# Side-chain replacements in a nanobody against a bacterial helicase-related protein

The target is a bacterial helicase-related protein: MIELLTKKHPKEKVLVFSQFADTVRYLERRLKGAGVNAMAAVSGDTSDPTSFAWRFSPGSNNKRDKIKIAEELRVLIATDVLSEGQNLQDGAILVNYDLP

The starting nanobody, numbered sequentially rather than by an antibody scheme: QVQLQESGGGLVQAGGSLTLSCAVSGLSVRSLEVGWFRQAPGKEREFVAAIAGPAGIKYYTDSVKGRFTISRDNAKNTVFLQMNSLKPEDTAVYYCAAHASEETRLRPRPSDMDYWGQGTQVTVSS

Predicted complex (target, then binder):
């Protein structure tokens, strides 16, 4: 995971999906500890998941004028709470973390 | 052996609608990136739309946004492309393609795809 985000896709927007909230929290802690910046995690417990979708995907949500560069996310770690009703189409890479 | 079989192509007048189907065997559509590409005569194969992974993330090329909708039926292991407000420039052979990977591109190139269907002709008359 760290090599994928830092070496393979160092500048591309990456959406990391897991169906398990504990996995999402684990990944957030580990990747922050590894120095991955411009990153956030979203699960069913997250208030206002739409704001994270806008920060990750401001172009496709027509929010470019509202989202500052410093607020823009490159990496979004999410459960399926974002897969329905949110536009994440600025994303370039999807990682299905739960797949074998 | 992953196999893809398209259906639903045909002749339609401008402004009309068609639904394409891609029946997938060998792997679950939930574990794939499944997309539609199209190729007009004399042109390169171009990306149209895709649906990817367990989350079902959808992406469309700009020229079809608002007119085309990709979806899937996991029980039938089938991906659909609903094409509305069709234009003559949508005339092409439409291909279903898939990539079986834990890591996928949301805007796949033809070279990223591992499996291809045979294609189905869509002709939009003016």
């Amino acid at each position: 995971m760290i090599e994928l985000l830092t070496k393979k896709h160092p500048k591309e927007k990456v959406l990391v999906f897991s169906q398990f909230a504990d996995t999402v929290r684990y990944l957030e802690r580990r990747l922050k500890g590894a120095g991955v910046n411009a990153m956030a995690a979203v699960s069913g417990d997250t208030s206002d998941p739409t704001s994270f979708a806008w920060r990750f995907s401001p172009g496709s949500n027509n929010k470019r004028d509202k989202i500052k560069i410093a607020e823009e996310l490159r990496v979004l770690i999410a459960t399926d709470v974002l897969s329905e009703g949110q536009n994440l189409q600025d994303g370039a890479i999807l990682v299905n973390y739960d797949l074998p | 052996q992953v196999q893809l079989q398209e259906s639903g192509g045909g002749l339609v007048q401008a402004g009309g609608s068609l639904t394409l189907s891609c029946a997938v065997s060998g792997l679950s559509v939930r574990s794939l990136e499944v997309g539609w590409f199209r190729q007009a005569p004399g042109k390169e194969r171009e990306f149209v739309a895709a649906i990817a992974g367990p989350a079902g993330i959808k992406y469309y090329t700009d020229s079809v946004k608002g007119r085309f909708t990709i979806s899937r039926d996991n029980a039938k292991n089938t991906v659909f492309l609903q094409m509305n407000s069709l234009k003559p420039e949508d005339t092409a052979v439409y291909y279903c393609a898939a990539h079986a990977s834990e890591e996928t591109r949301l805007r796949p190139r033809p070279s990223d795809m591992d499996y291809w269907g045979q294609g189905t002709q869509v002709t939009v008359s003016s």

All structures and binding outcomes here are computed predictions, not measurements.

## A52G/E103Q

The first candidate, A52G/E103Q, is predicted to bind worse than the start. The nanobody's A52, in CDR2, only grazes target L94, while E103, in CDR3, forms a salt bridge with target K8 and a hydrogen bond with H9. Losing that charge may hurt, but the candidate has no reliable pose to inspect. The start remains the parent, the best design so far.

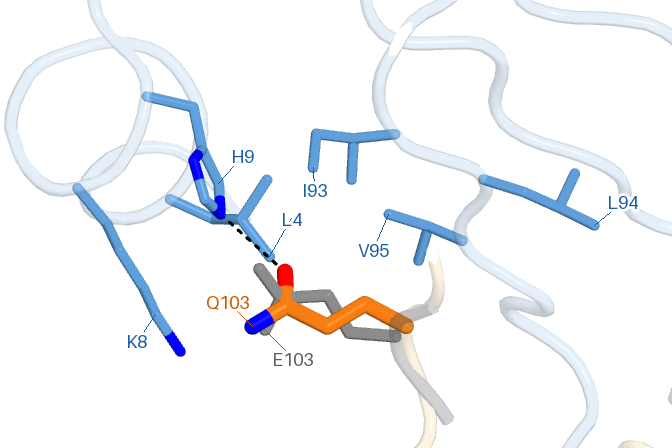
E103Q near target L4, K8 and H9, with the old side chain gray, the new one orange and target residues blue. These views use one predicted model apiece and draw its polar contacts as dashes; the text counts only contacts that most of the models share.

## G53L

Computed binding holds steady with G53L. This CDR2 glycine hardly reaches target N96, and leucine rests against it, yet the added contact brings no clear benefit. The parent keeps glycine.

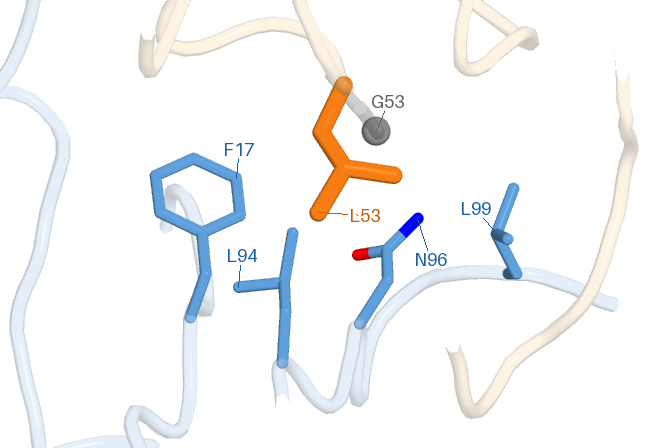
G53L beside target F17, L94, N96 and L99.

## E103D

E103D is predicted to bind about as well as the parent. The shorter aspartate packs less, but keeps the salt bridge to target K8 and the hydrogen bond to H9, suggesting that the acidic group matters more than its reach. Glutamate stays.

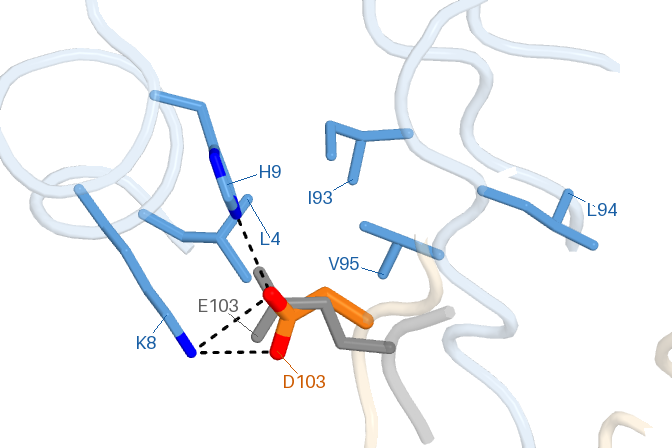
E103D with target L4, K8 and H9.

## S31T/E102R

S31T/E102R is predicted to strengthen binding and becomes the parent. In CDR1, threonine only brushes target L99, as serine does. In CDR3, arginine keeps glutamate's backbone pairing with target N96 and its packing on L99, and adds hydrogen bonds to the backbone of Y97 and L99. Unlike glutamate, its side chain can donate to carbonyl oxygens, a plausible source of the gain, though neither replacement is tested alone.

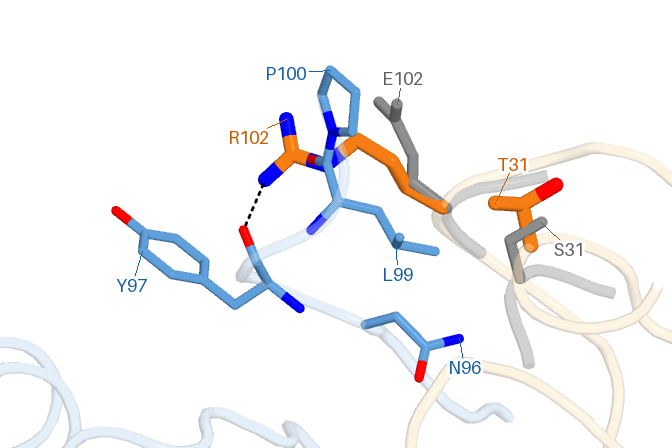
E102R and S31T near target N96, Y97, L99 and P100.

## R102I/R105Y

With R102I/R105Y, computed binding goes down sharply, and both are discarded. Isoleucine cannot make R102's side-chain hydrogen bonds, and tyrosine lacks the charge that pairs CDR3's R105 with target E12. Either loss could matter, but no dependable pose emerges.

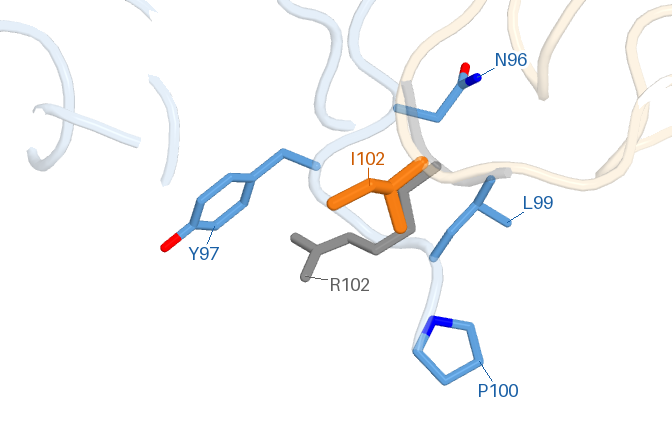
R102I beside target N96, Y97 and L99.

## R105N/R107W

The R105N/R107W candidate is predicted to bind far worse, so the parent stands. There, R105 bridges to target E12 and lies against I93, while R107 hydrogen-bonds to the backbone of target Q89. A short amide and a bulky indole probably mimic these arginines poorly, though the new pose is too uncertain to tell.

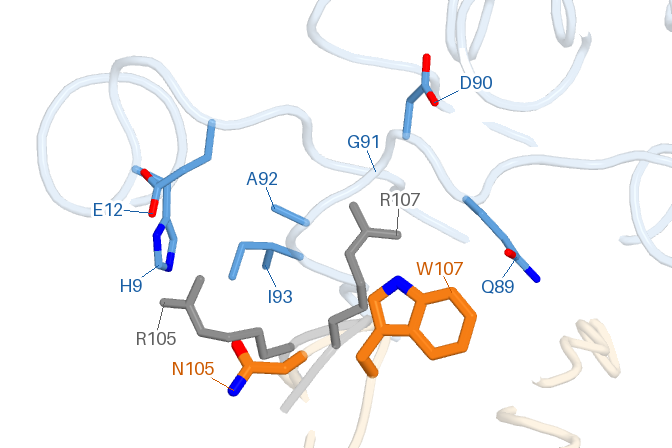
R105N and R107W near target E12, Q89 and I93.

## Y59M

Y59M is predicted to improve binding and is carried forward. The CDR2 tyrosine only skims target Q89, whereas methionine packs against it, perhaps because a flexible chain fits this target loop better than a rigid ring. Nearby, the nanobody's P54 shifts from target L99 to F17, and its I57 from target F17 and L94 to L15.

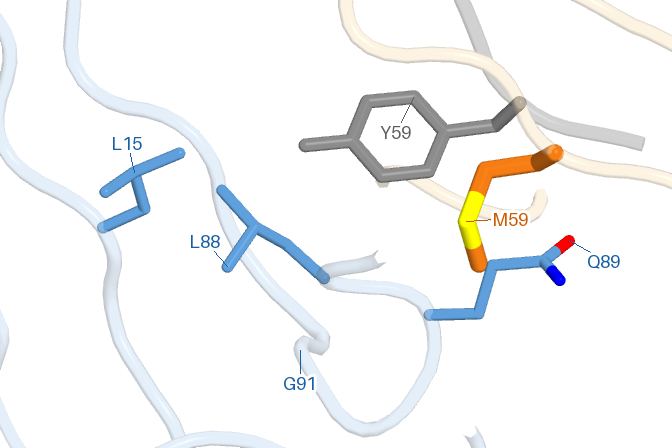
Y59M with target L15, L88, Q89 and G91.

## M59H

Computed binding goes down with M59H, and methionine stays. Histidine still contacts target Q89, but the nanobody's framework residue Y60 loses its backbone hydrogen bond to that glutamine. A stiff polar ring may sit less comfortably here.

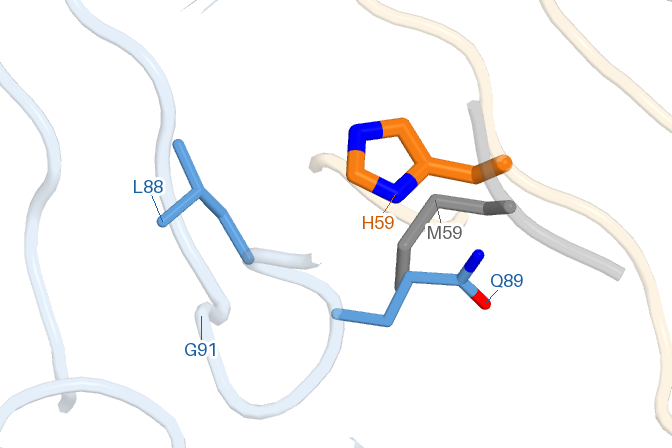
M59H beside target L88, Q89 and G91.

## R105S

R105S is predicted to weaken binding and is dropped. Serine just reaches target A92, giving up both the salt bridge with E12 and the packing on I93. Contacts gained elsewhere apparently cannot make up for the long side chain.

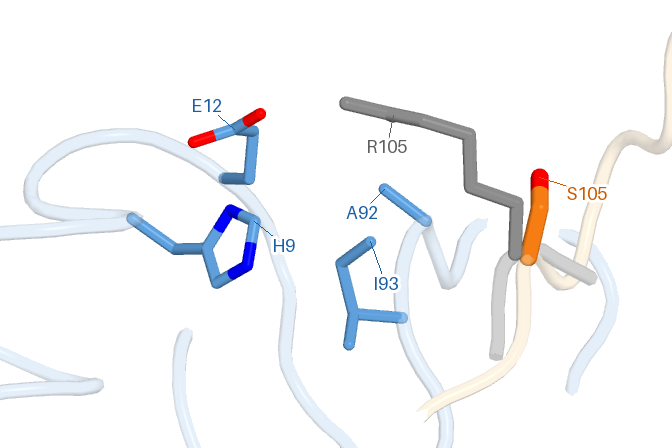
R105S near target E12, A92 and I93.

## P54S/M59Y

Together, P54S/M59Y are predicted to impair binding, leaving the parent in place. Proline's packing on target F17 gives way to serine's faint contact with Q19 and D98. Tyrosine abandons methionine's contact with target Q89 and only grazes L94. Either loss of packing could contribute.

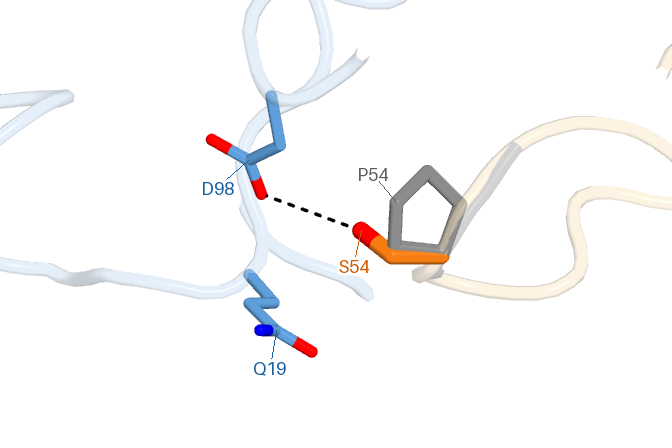
P54S near target Q19 and D98, with the old binder laid onto the new pose.

## A55F/G56R

Computed binding goes up with A55F/G56R, making it the parent. In CDR2, alanine packs only on target F17, while phenylalanine spreads over a partly hydrophobic patch including L15, F17, A78, L82 and L94. Arginine forms a salt bridge with target E84, which glycine scarcely touches. Both suit their surroundings, so the credit cannot be divided.

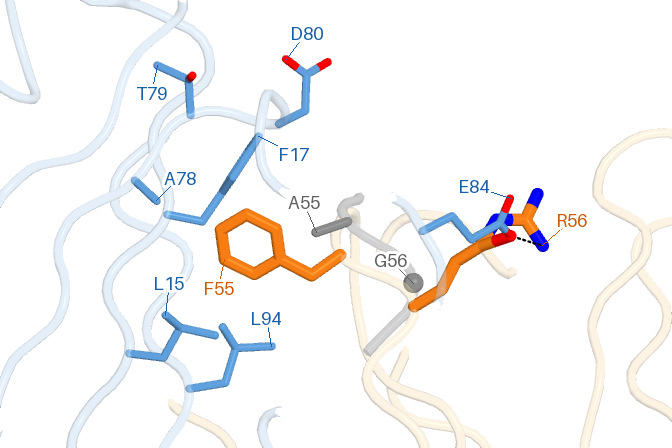
A55F and G56R among target L15, F17, E84 and L94.

## R56Y/T104W

R56Y/T104W leaves predicted binding about level and is not kept. Tyrosine retains contact with target E84 but loses the salt bridge. In CDR3, tryptophan preserves threonine's backbone pairing with target L94 and also packs on it. The effects may cancel, or both may be small.

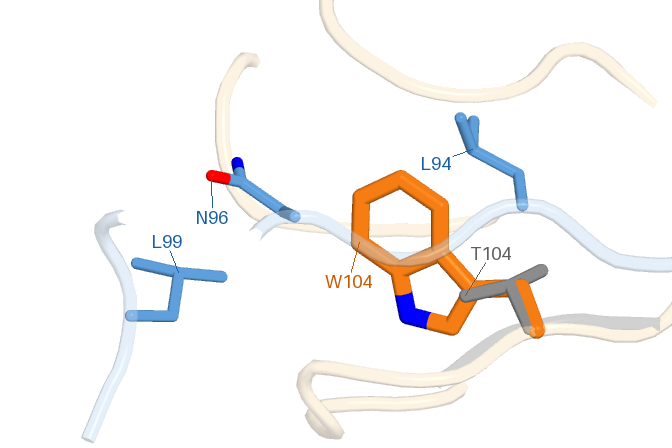
T104W beside target L94, N96 and L99.

## M59Y

On its own, M59Y is predicted to weaken binding. Tyrosine keeps the packing on target Q89 and even adds a hydrogen bond to the backbone of G91, so the contacts do not explain the decline. Methionine remains.

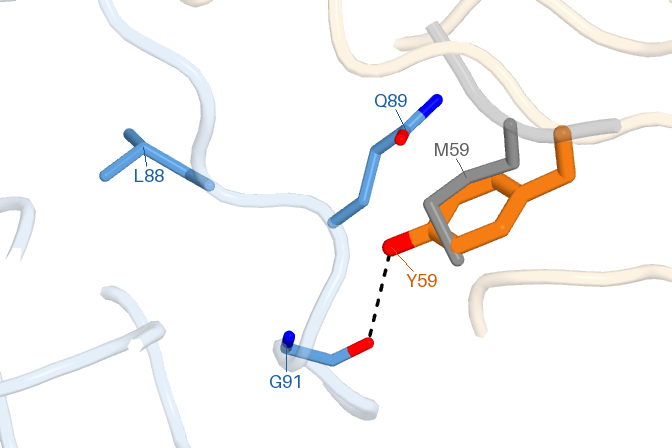
M59Y with target L88, Q89 and G91.

## F55A/M59Y

The F55A/M59Y candidate is predicted to bind worse and is set aside. Alanine shrinks phenylalanine's broad contact to target F17 alone. Tyrosine still meets target Q89, but the nanobody's K58 loses its backbone hydrogen bond there. Since M59Y is unfavorable by itself, the decline cannot be pinned on F55A.

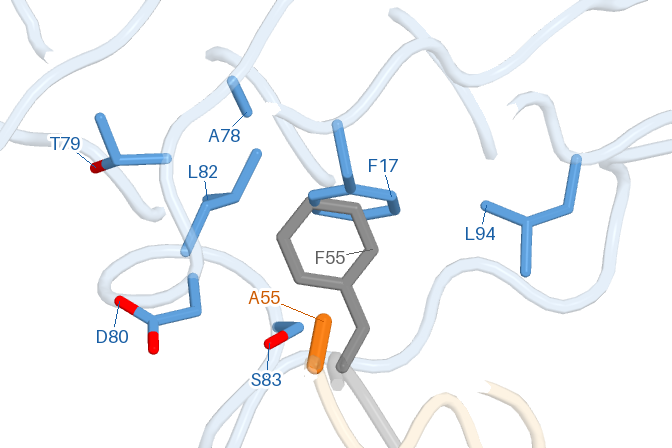
F55A near target F17, A78, L82 and L94.

## F55A/T104Q

F55A/T104Q is predicted to bind better and becomes the parent. Alanine again gives up the broad patch, but now its backbone hydrogen-bonds to target S83. Glutamine keeps the backbone pairing with target L94, and its longer side chain reaches N96 for a hydrogen bond.

The nanobody's T31 and P54 also settle against target L99, while R56 loses contact with target E84. The new hydrogen bonds and shifted packing may outweigh the losses, though neither replacement is isolated.

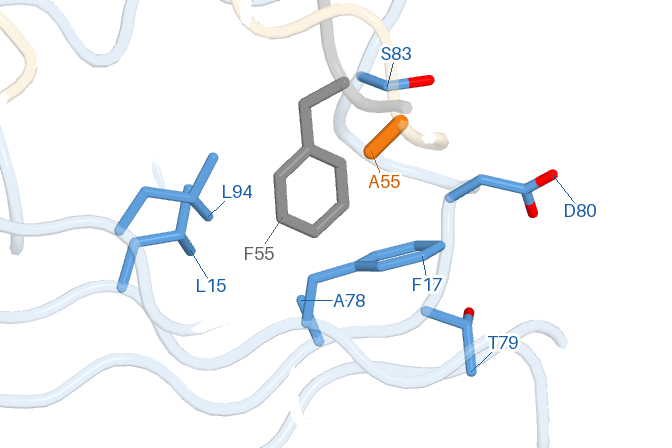
F55A beside target L15, F17, S83 and L94.

## R105Y/L106I

Predicted binding hardly moves with R105Y/L106I, so the parent is retained. Tyrosine loses the salt bridge to target E12 but still packs on I93. Isoleucine keeps the backbone pairing with target A92 and trades contact with L94 for Q89. Set beside R105S, this hints that covering target I93 matters more than charge, unless L106I compensates.

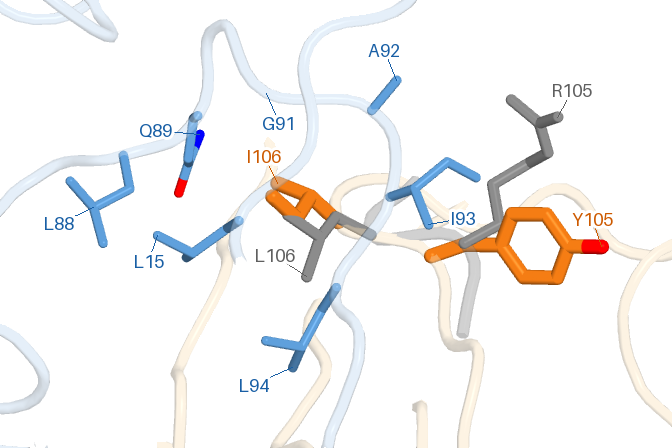
L106I and R105Y near target Q89, A92, I93 and L94.

## P54G/R102Y

P54G/R102Y is predicted to impair binding severely and is rejected. Glycine loses proline's packing on target N96 and L99 and may loosen CDR2. Tyrosine keeps the backbone pairing with target N96 and lies against L4, V95 and Y97, but gives up arginine's hydrogen bond and packing at L99. Both replacements thus withdraw from target L99, which may explain the drop.

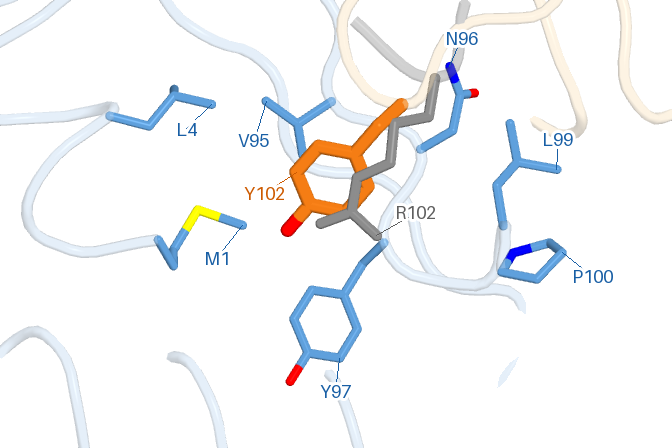
R102Y among target L4, V95, N96, Y97 and L99.

## A55L/M59Q

With A55L/M59Q, computed binding goes down and the parent stays. Leucine reaches beyond target F17 to L15, D80 and L82, but alanine's backbone hydrogen bond to S83 disappears. Glutamine keeps methionine's packing and adds hydrogen bonds to the backbone of target Q89 and G91. The nanobody's P54 and I57 lose packing, so the local gains may come at their neighbors' expense.

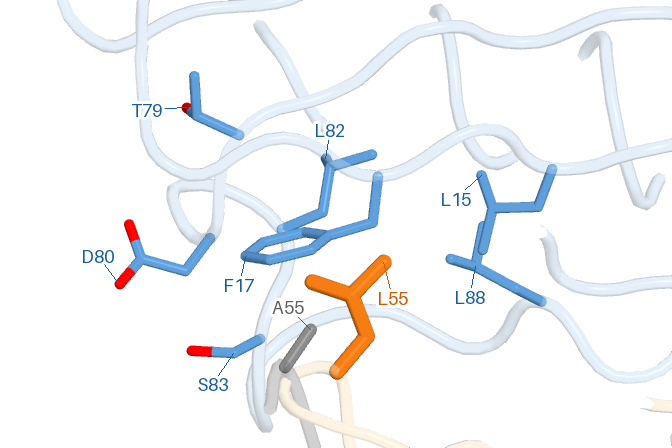
A55L beside target L15, F17, D80, L82 and S83.

## S31T/G56R/Y59M/E102R/T104Q

The best design overall carries these replacements and is predicted to bind far better than the start, with a confidently modelled interface: QVQLQESGGGLVQAGGSLTLSCAVSGLSVRTLEVGWFRQAPGKEREFVAAIAGPARIKMYTDSVKGRFTISRDNAKNTVFLQMNSLKPEDTAVYYCAAHASREQRLRPRPSDMDYWGQGTQVTVSS

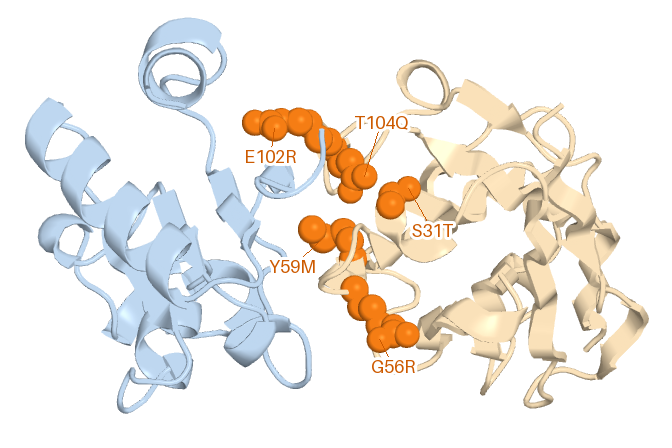
The final complex, with the target pale blue, the binder pale orange and side chains that differ from the start as orange spheres.

## What this target wants

The predictions favor a CDR3 whose backbone at positions 102, 104 and 106 pairs with target N96, L94 and A92. Along it, they favor arginine at 102, donating to the target backbone at L99, and an acid at 103 facing target K8 and H9. Glutamine at 104 reaches target N96, a large side chain at 105 covers target I93, and leucine or isoleucine fills 106. The support for R102 and Q104 comes from paired replacements.

In CDR2, the clearest preference is flexible, nonpolar methionine at 59 against target Q89, with P54 and I57 supplying further packing. Alanine suffices at 55 alongside Q104, and R56 is carried along without its salt bridge.

The predictions argue against tyrosine or histidine at 59 and serine at 105. Less directly, they disfavor replacing P54 or R102, or neutralizing E103. Extra contacts alone do not reliably improve computed binding.